The starting design is a 94-residue minibinder that lies against a strand edge and the neighbouring helix of its target, the KEOPS complex Pcc1-like subunit from Halobacteria.

Starting design: QKYYIAAPIFEPNPDGSTRRVEFEISTKSEREIEVAAYLFEYAQVLLLRESARGFSPEEKKAIDKRFEKAEKRLDKALEELAEEEEEEEEEEEQ

Target: MARAHDAVLSFSFEDERRARIVERSVRPEVGQIAGDRTTASLDREGETVTVTVSADDLVALRAGINTWSTLVSVGERADAVATGRY

The two are predicted to dock like this:
Amino acid sequence: MARAHDAVLSFSFEDERRARIVERSVRPEVGQIAGDRTTASLDREGETVTVTVSADDLVALRAGINTWSTLVSVGERADAVATGRY
Amino acid sequence: QKYYIAAPIFEPNPDGSTRRVEFEISTKSEREIEVAAYLFEYAQVLLLRESARGFSPEEKKAIDKRFEKAEKRLDKALEELAEEEEEEEEEEEQ
């Protein structure tokens, strides 16, 4: 591992289709948000979207957690509006 | 060598349902696990703030106050960790 710390956030959705929509909303940001002190990867397995943030220190890890939690939340809201479910 | 701490974060929705986020942090020292516990609390309140749609003004104010407390606790824990790491470096140089 190139960095000292990892944070793994696994978001469970109601079904696989919703997880795929959120994944597609968030994936374009993976390469654009990586910074000098952090990197991130995105994976989906079934109904679960997993974001892994790797950081040089816990301060940087906090910043990465902020960023990716927000992005997933925004993607999830966009899906709810598009489907008319919420 | 890595040390792991994992816990679920539950994100309540205004409709009464909850969403589960599995959250794991890895660190290089056991001491950092103690700091990671404050990071878990911080992340839980952060997720609550991000999902604050439909909350009353009173609920949003309470969430903001909780976030400020979690942030201050995390900041203090990070400062203490940095001080301890400096102290350990001095002892190793003796």

All structures and outcomes here are predicted, not measured, and real binding may differ. Residues belong to the binder unless marked as the target's.

The binder's second strand pairs with the target's, with backbone hydrogen bonds from Arg20, Glu22, Glu24 and Ser26 to target Ser12, Ser10, Val8 and Asp6, respectively. Its first helix runs along the target helix from Leu58 to Arg77, and its second covers target Leu58, Val59 and Arg62.

The first mutant changes Lys2 to Tyr and Tyr42 to Asp. Lys2 forms a salt bridge with target Asp6, while Tyr42 rests on target Arg62 and hydrogen-bonds to target Asn66. The predicted interaction loses strength against the starting design. Both new residues merely graze the target, so the lost polar contacts probably matter. The starting design remains the current lead.

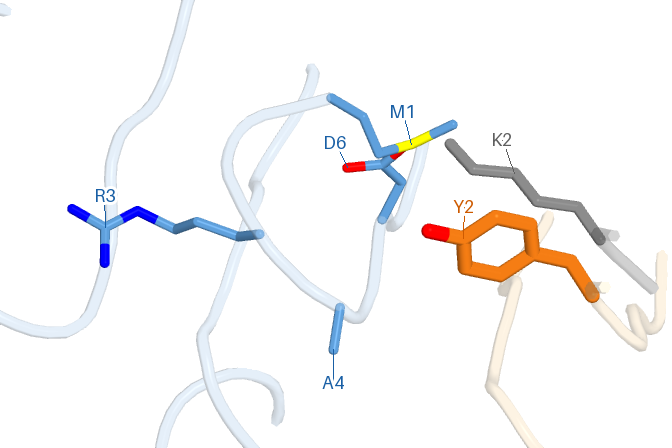
Lys2 to Tyr near target Arg3, Ala4 and Asp6, with the old side chain gray, the new one orange and target residues blue. Here and below, any dashes link polar atoms that lie close in one sampled model; some don't hold up in repeat predictions, and the text doesn't count them.

Next come Glu24 to Asp, opposite target Val8, and Ala43 to Arg, where alanine brushes target Ile65. Given these changes, the model expects greatly diminished binding. No reliable pose emerges, perhaps because arginine cannot fit between the helices.

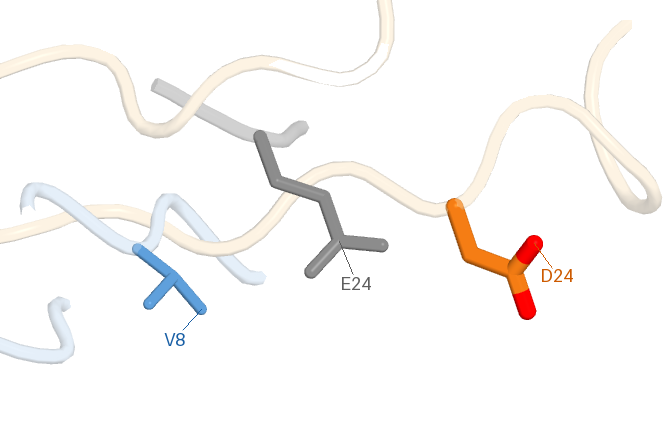
Glu24 to Asp beside target Val8, overlaid on the lead's pose.

Glu11 to Asn, Ile25 to Lys, Thr27 to Gln and Arg53 to Trp go in together. Glu11 has no steady partner, Ile25 grazes target Ala7 and Leu61, Thr27 touches target His5, and Arg53 lies near target Arg77. The mutant is expected to fall far short of the current lead. Its placement is uncertain, and a charge in the nonpolar surroundings of position 25 is one possible cause.

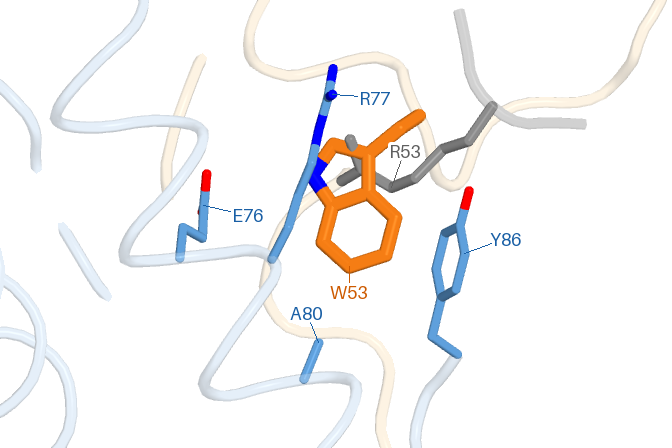
Arg53 to Trp near target Glu76 and Arg77.

Ala43 to Arg, beside target Ile65, returns with Asp75 to Glu, which lengthens a salt-bridge partner of target Arg62. Of the two designs, the better predicted binder is by far the current lead. Again the model cannot place the binder. Arg43 is the shared suspect, though it is not tested alone.

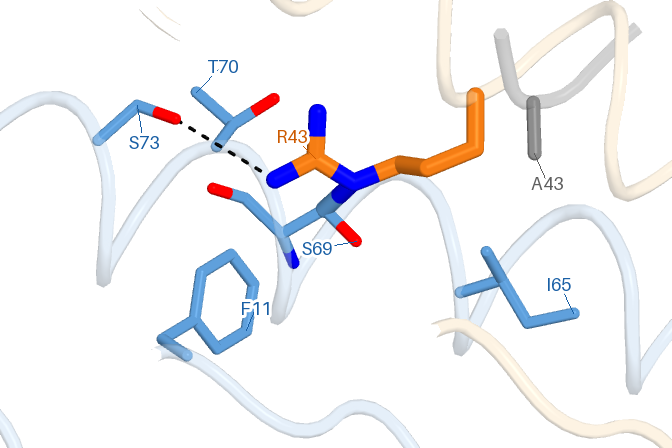
Ala43 to Arg near target Phe11, Ile65 and Ser69.

Lys28 to Glu alters a contact with target Ala4, and Leu39 to Asn alters one with target Leu61, Arg62 and Ile65. It would seem that these changes leave predicted affinity much lower. There is no dependable pose, plausibly because a small polar amide cannot replace leucine in a hydrophobic patch.

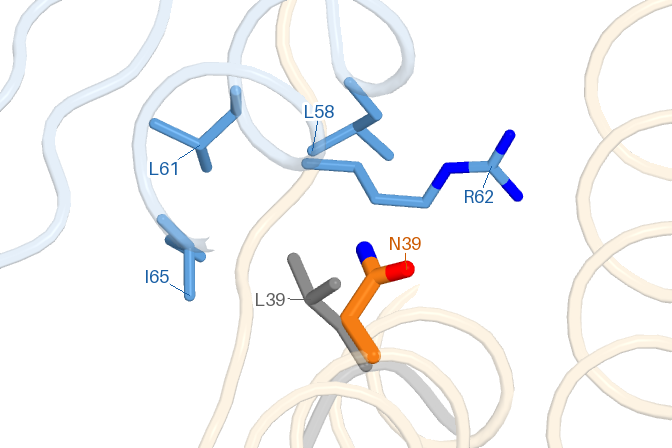
Leu39 to Asn among target Leu61, Arg62 and Ile65, overlaid on the lead's pose.

Another mutant pairs Leu46 to Glu with Glu50 to Leu. Leu46 lies against target Asn66 and Ser69, and Glu50 hydrogen-bonds to target Thr70. The model estimates that binding is about unchanged, so neither is kept. Glu46 hydrogen-bonds to target Asn66, and Leu50 spans target Ser69, Thr70 and Ser73. The changes may be neutral or may cancel.

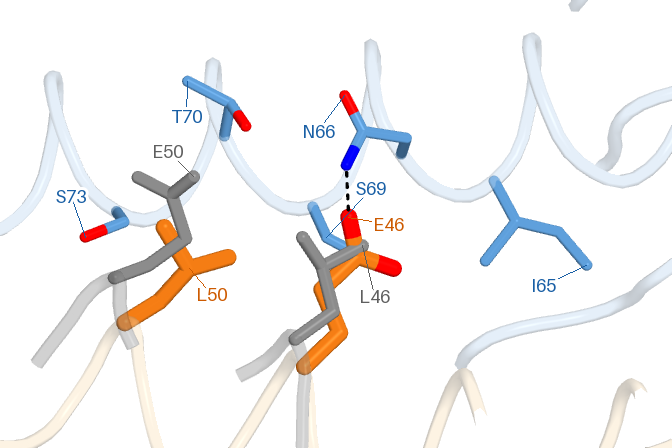
Leu46 to Glu and Glu50 to Leu along target Asn66, Ser69, Thr70 and Ser73.

Arg19 to Ser, Glu22 to Gln, Thr27 to Tyr and Glu32 to His replace residues that meet target Glu76, Ser10, His5 and Leu58, respectively. The modelled interaction loses much of its strength against the current lead. Without a trustworthy pose the cause is unclear, though removing the Arg19 salt bridge could contribute.

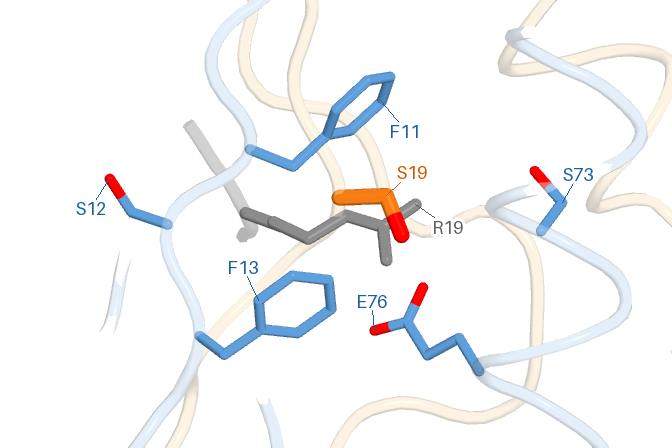
Arg19 to Ser near target Phe11 and Glu76, overlaid on the lead's pose.

The next changes are Arg20 to Asp, Val21 to Ser, Phe23 to Gly and Leu47 to Lys. Arg20 pairs with target Ser12, and the others together cover target Leu9, Phe11, Ile65 and Ser69. Given this set, the model expects far weaker binding. It finds no convincing arrangement, probably because so much hydrophobic surface is gone.

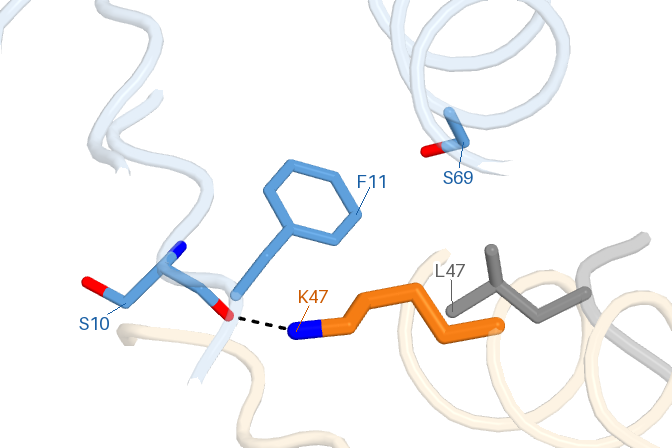
Leu47 to Lys near target Phe11 and Ser69.

Lys2 to Arg, Glu24 to Gln, Glu50 to Leu and Glu80 to Lys follow. The first three sites meet target Asp6, Val8 and Thr70, and Glu80 has no steady partner. The mutant is expected to surpass the current lead, and all four changes carry forward. Arg2 keeps the salt bridge and adds a hydrogen bond to the backbone of target Ala4. Gln24 stays paired, Leu50 covers target Ser69, Thr70 and Ser73, and Lys80 remains free, while Arg20 loses its backbone bond. Arginine's reach, leucine's packing and less negative charge facing an acidic target may each help.

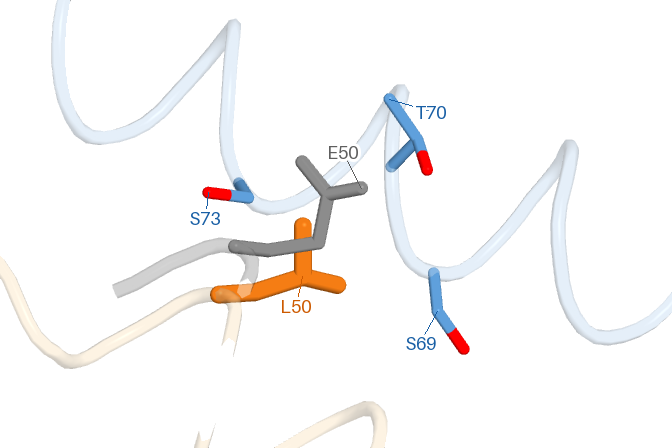
Glu50 to Leu against target Ser69, Thr70 and Ser73.

On this new lead, Lys28 to Pro changes the loop touching target Ala4, and Lys60 to Arg changes a site outside the interface. Of lead and mutant, the better predicted binder is the mutant, which becomes the current lead. Pro28 rests on target Ala4 and His5. That histidine now hydrogen-bonds to Glu32 instead of Thr27, which lies against it. Arg60 makes no steady contact, so proline stiffening the loop is the likelier, though unproven, explanation.

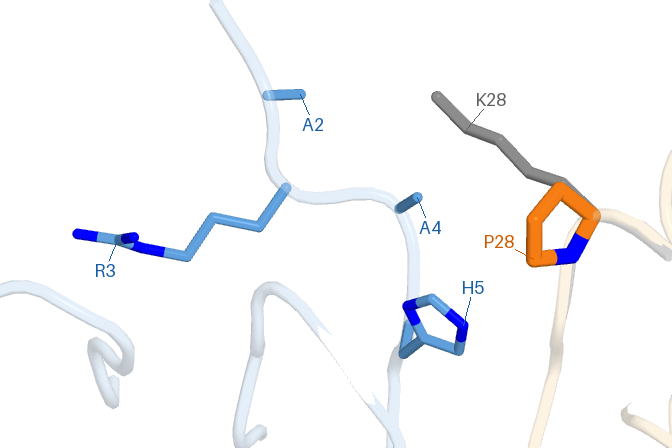
Lys28 to Pro beside target Ala4 and His5.

Ile25 to Ala, Ser26 to Thr, Leu46 to Phe and Leu74 to Phe come next. The strand residues lie by target Asp6, Leu46 meets target Ile65 and Asn66, and Leu74 meets target Arg62. Computed affinity appears to end up much lower. Thr26 stays paired and both rings find contacts, but Thr27 and Glu32 lose interactions with target His5, and Glu71 loses a salt bridge to target Arg62. Bulkier helix residues and a smaller strand residue may distort the fit.

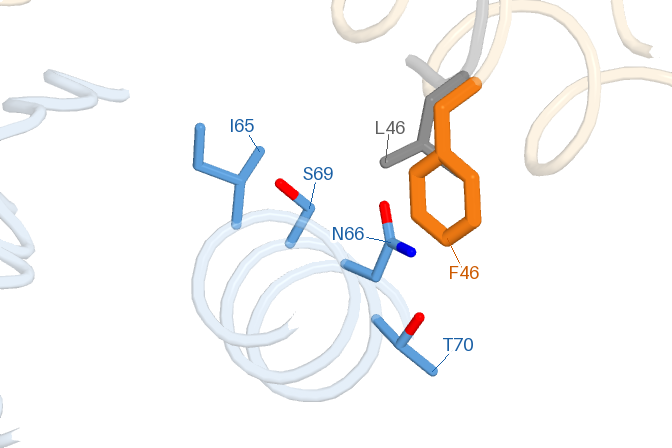
Leu46 to Phe near target Ile65, Asn66 and Ser69.

Thr27 to Asp and Glu32 to Asp both alter partners of target His5. The model estimates that they diminish binding. Asp27 has no steady contact, Asp32 retains only target Leu58, and the binder shifts so that Arg20 replaces Glu22 opposite target Ser10. This suggests that the histidine contacts help hold the strands in register.

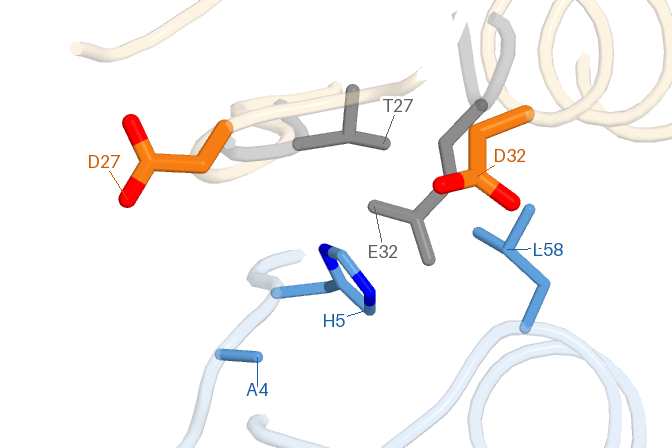
Thr27 to Asp and Glu32 to Asp near target His5 and Leu58.

Arg20 to Ser, Phe23 to Gln, Ser26 to Lys and Leu74 to Met are tried together. Arg20 skims the target strand, Phe23 bridges target Leu9 and Ile65, Ser26 pairs with target Asp6, and Leu74 touches target Arg62. The predicted interaction is far weaker than the current lead's. No pose is credible, and as with Gly23 earlier, losing the ring is a plausible cause.

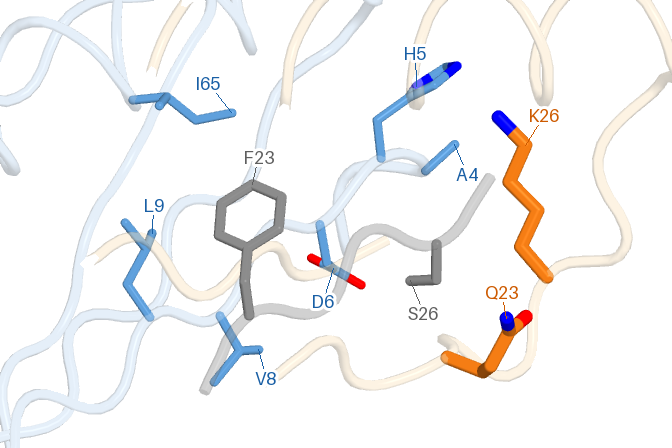
Phe23 to Gln and Ser26 to Lys near target Asp6, Leu9 and Ile65, overlaid on the lead's pose.

Another mutant combines Ile5 to Val, Glu22 to Ser, Ile33 to Ala and Ala82 to Glu. Only Glu22 has a steady partner, target Ser10. Given these changes, the model expects diminished binding. Ser22 keeps the backbone bond and Arg20 regains its bond to target Ser12, so the contacts do not explain the result.

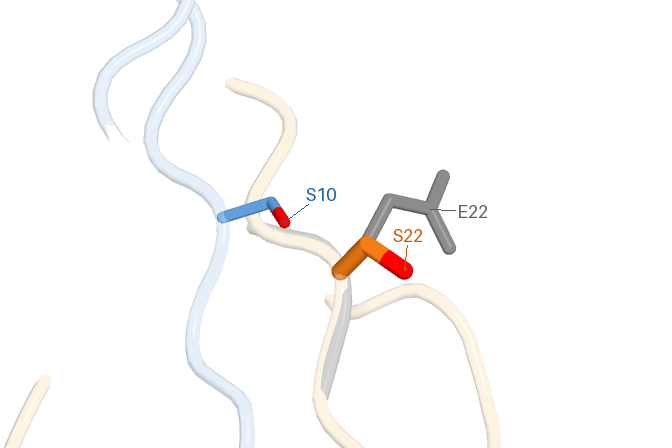
Glu22 to Ser opposite target Ser10.

Gln24 to Asn, Ser26 to Thr and Thr27 to Ser alter the stretch facing target Val8, Asp6 and His5, while Leu81 to Ile alters a faint contact with target Leu58. The mutant is expected to fall short of the current lead. The strand slips by two residues, bringing Asn24 to target Asp6 and Thr26 to target Ala4 and His5, with Ser27 and Ile81 free. Val21 and Phe23 leave target Phe11 and Leu9, which likely accounts for the cost.

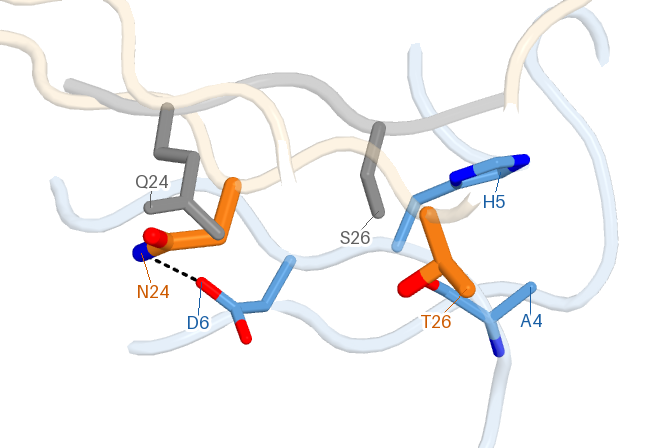
Gln24 to Asn and Ser26 to Thr near target Ala4, His5 and Asp6, with the lead overlaid on the mutant's pose.

Next are Arg2 to Leu, Phe23 to Tyr, Glu32 to Gln and Leu50 to Gln, at sites whose partners include target Asp6, Ile65, His5 and Ser73, respectively. Of the two designs, the current lead is predicted to bind far better. Leu2 disengages and Tyr23 keeps only target Leu9. Gln32 hydrogen-bonds to target His5, and Gln50 to target Ser69 and Thr70, but these bonds apparently cannot repay the lost packing and salt bridge.

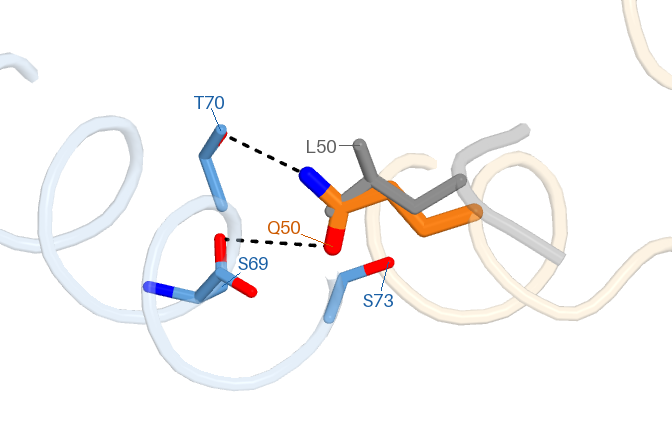
Leu50 to Gln beside target Ser69, Thr70 and Ser73.

Val21 to Phe and Leu47 to Tyr enlarge partners of target Phe11, alongside Gln24 to Tyr opposite target Val8 and Arg53 to Glu beside target Arg77. These changes seem to leave modelled affinity much lower. Tyr47 hydrogen-bonds to target Glu76 and Glu53 forms a salt bridge with target Arg77, yet the register slips, pairing Tyr24 with target Asp6. The added bulk may be responsible.

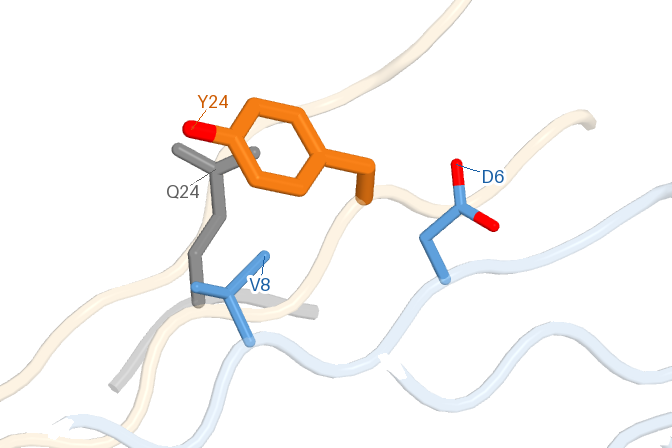
Gln24 to Tyr near target Asp6 and Val8, with the lead overlaid on the mutant's pose.

Glu22 to Asp, opposite target Ser10, is paired with Gly54 to Tyr, at a site without steady contact. The model estimates that binding drops sharply. Asp22 stays paired and Tyr54 finds no partner, while Arg2, Thr27 and Pro28 lose contacts with target Ala4 or His5. Aspartate's low strand propensity may contribute, but the contacts give no direct cause for these distant losses.

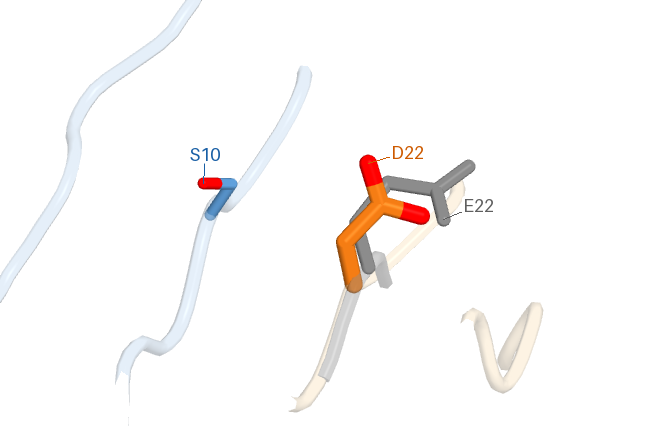
Glu22 to Asp opposite target Ser10.

The best design overall carries Lys2 to Arg, Glu24 to Gln, Lys28 to Pro, Glu50 to Leu, Lys60 to Arg and Glu80 to Lys. Its interface is confidently modelled, and it is predicted to bind far better than the start.

Final design: QRYYIAAPIFEPNPDGSTRRVEFQISTPSEREIEVAAYLFEYAQVLLLRLSARGFSPEERKAIDKRFEKAEKRLDKALEKLAEEEEEEEEEEEQ

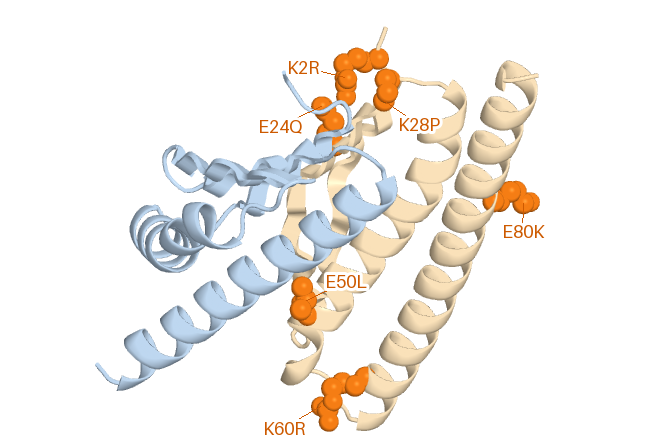
The final complex, with the target pale blue, the binder pale orange and side chains that differ from the start as orange spheres.

Since every mutant bundles changes, preferences at single positions are inferences. The predictions favor a strand paired in register through positions 22, 24 and 26, with one end secured by Arg2, Thr27, Pro28 and Glu32 around target Ala4, His5 and Asp6. They favor nonpolar side chains at 21, 23, 39 and 47 over target Leu9, Phe11, Leu61 and Ile65, and accommodate leucine at 50. Around this core, the best design keeps Tyr42 at target Asn66, Arg19 at target Glu76, and acidic residues at 71 and 75 by target Arg62. They disfavor designs with polar replacements in the core, arginine at 43, added aromatic bulk between the helices, or a slipped strand, even when new hydrogen bonds or salt bridges appear.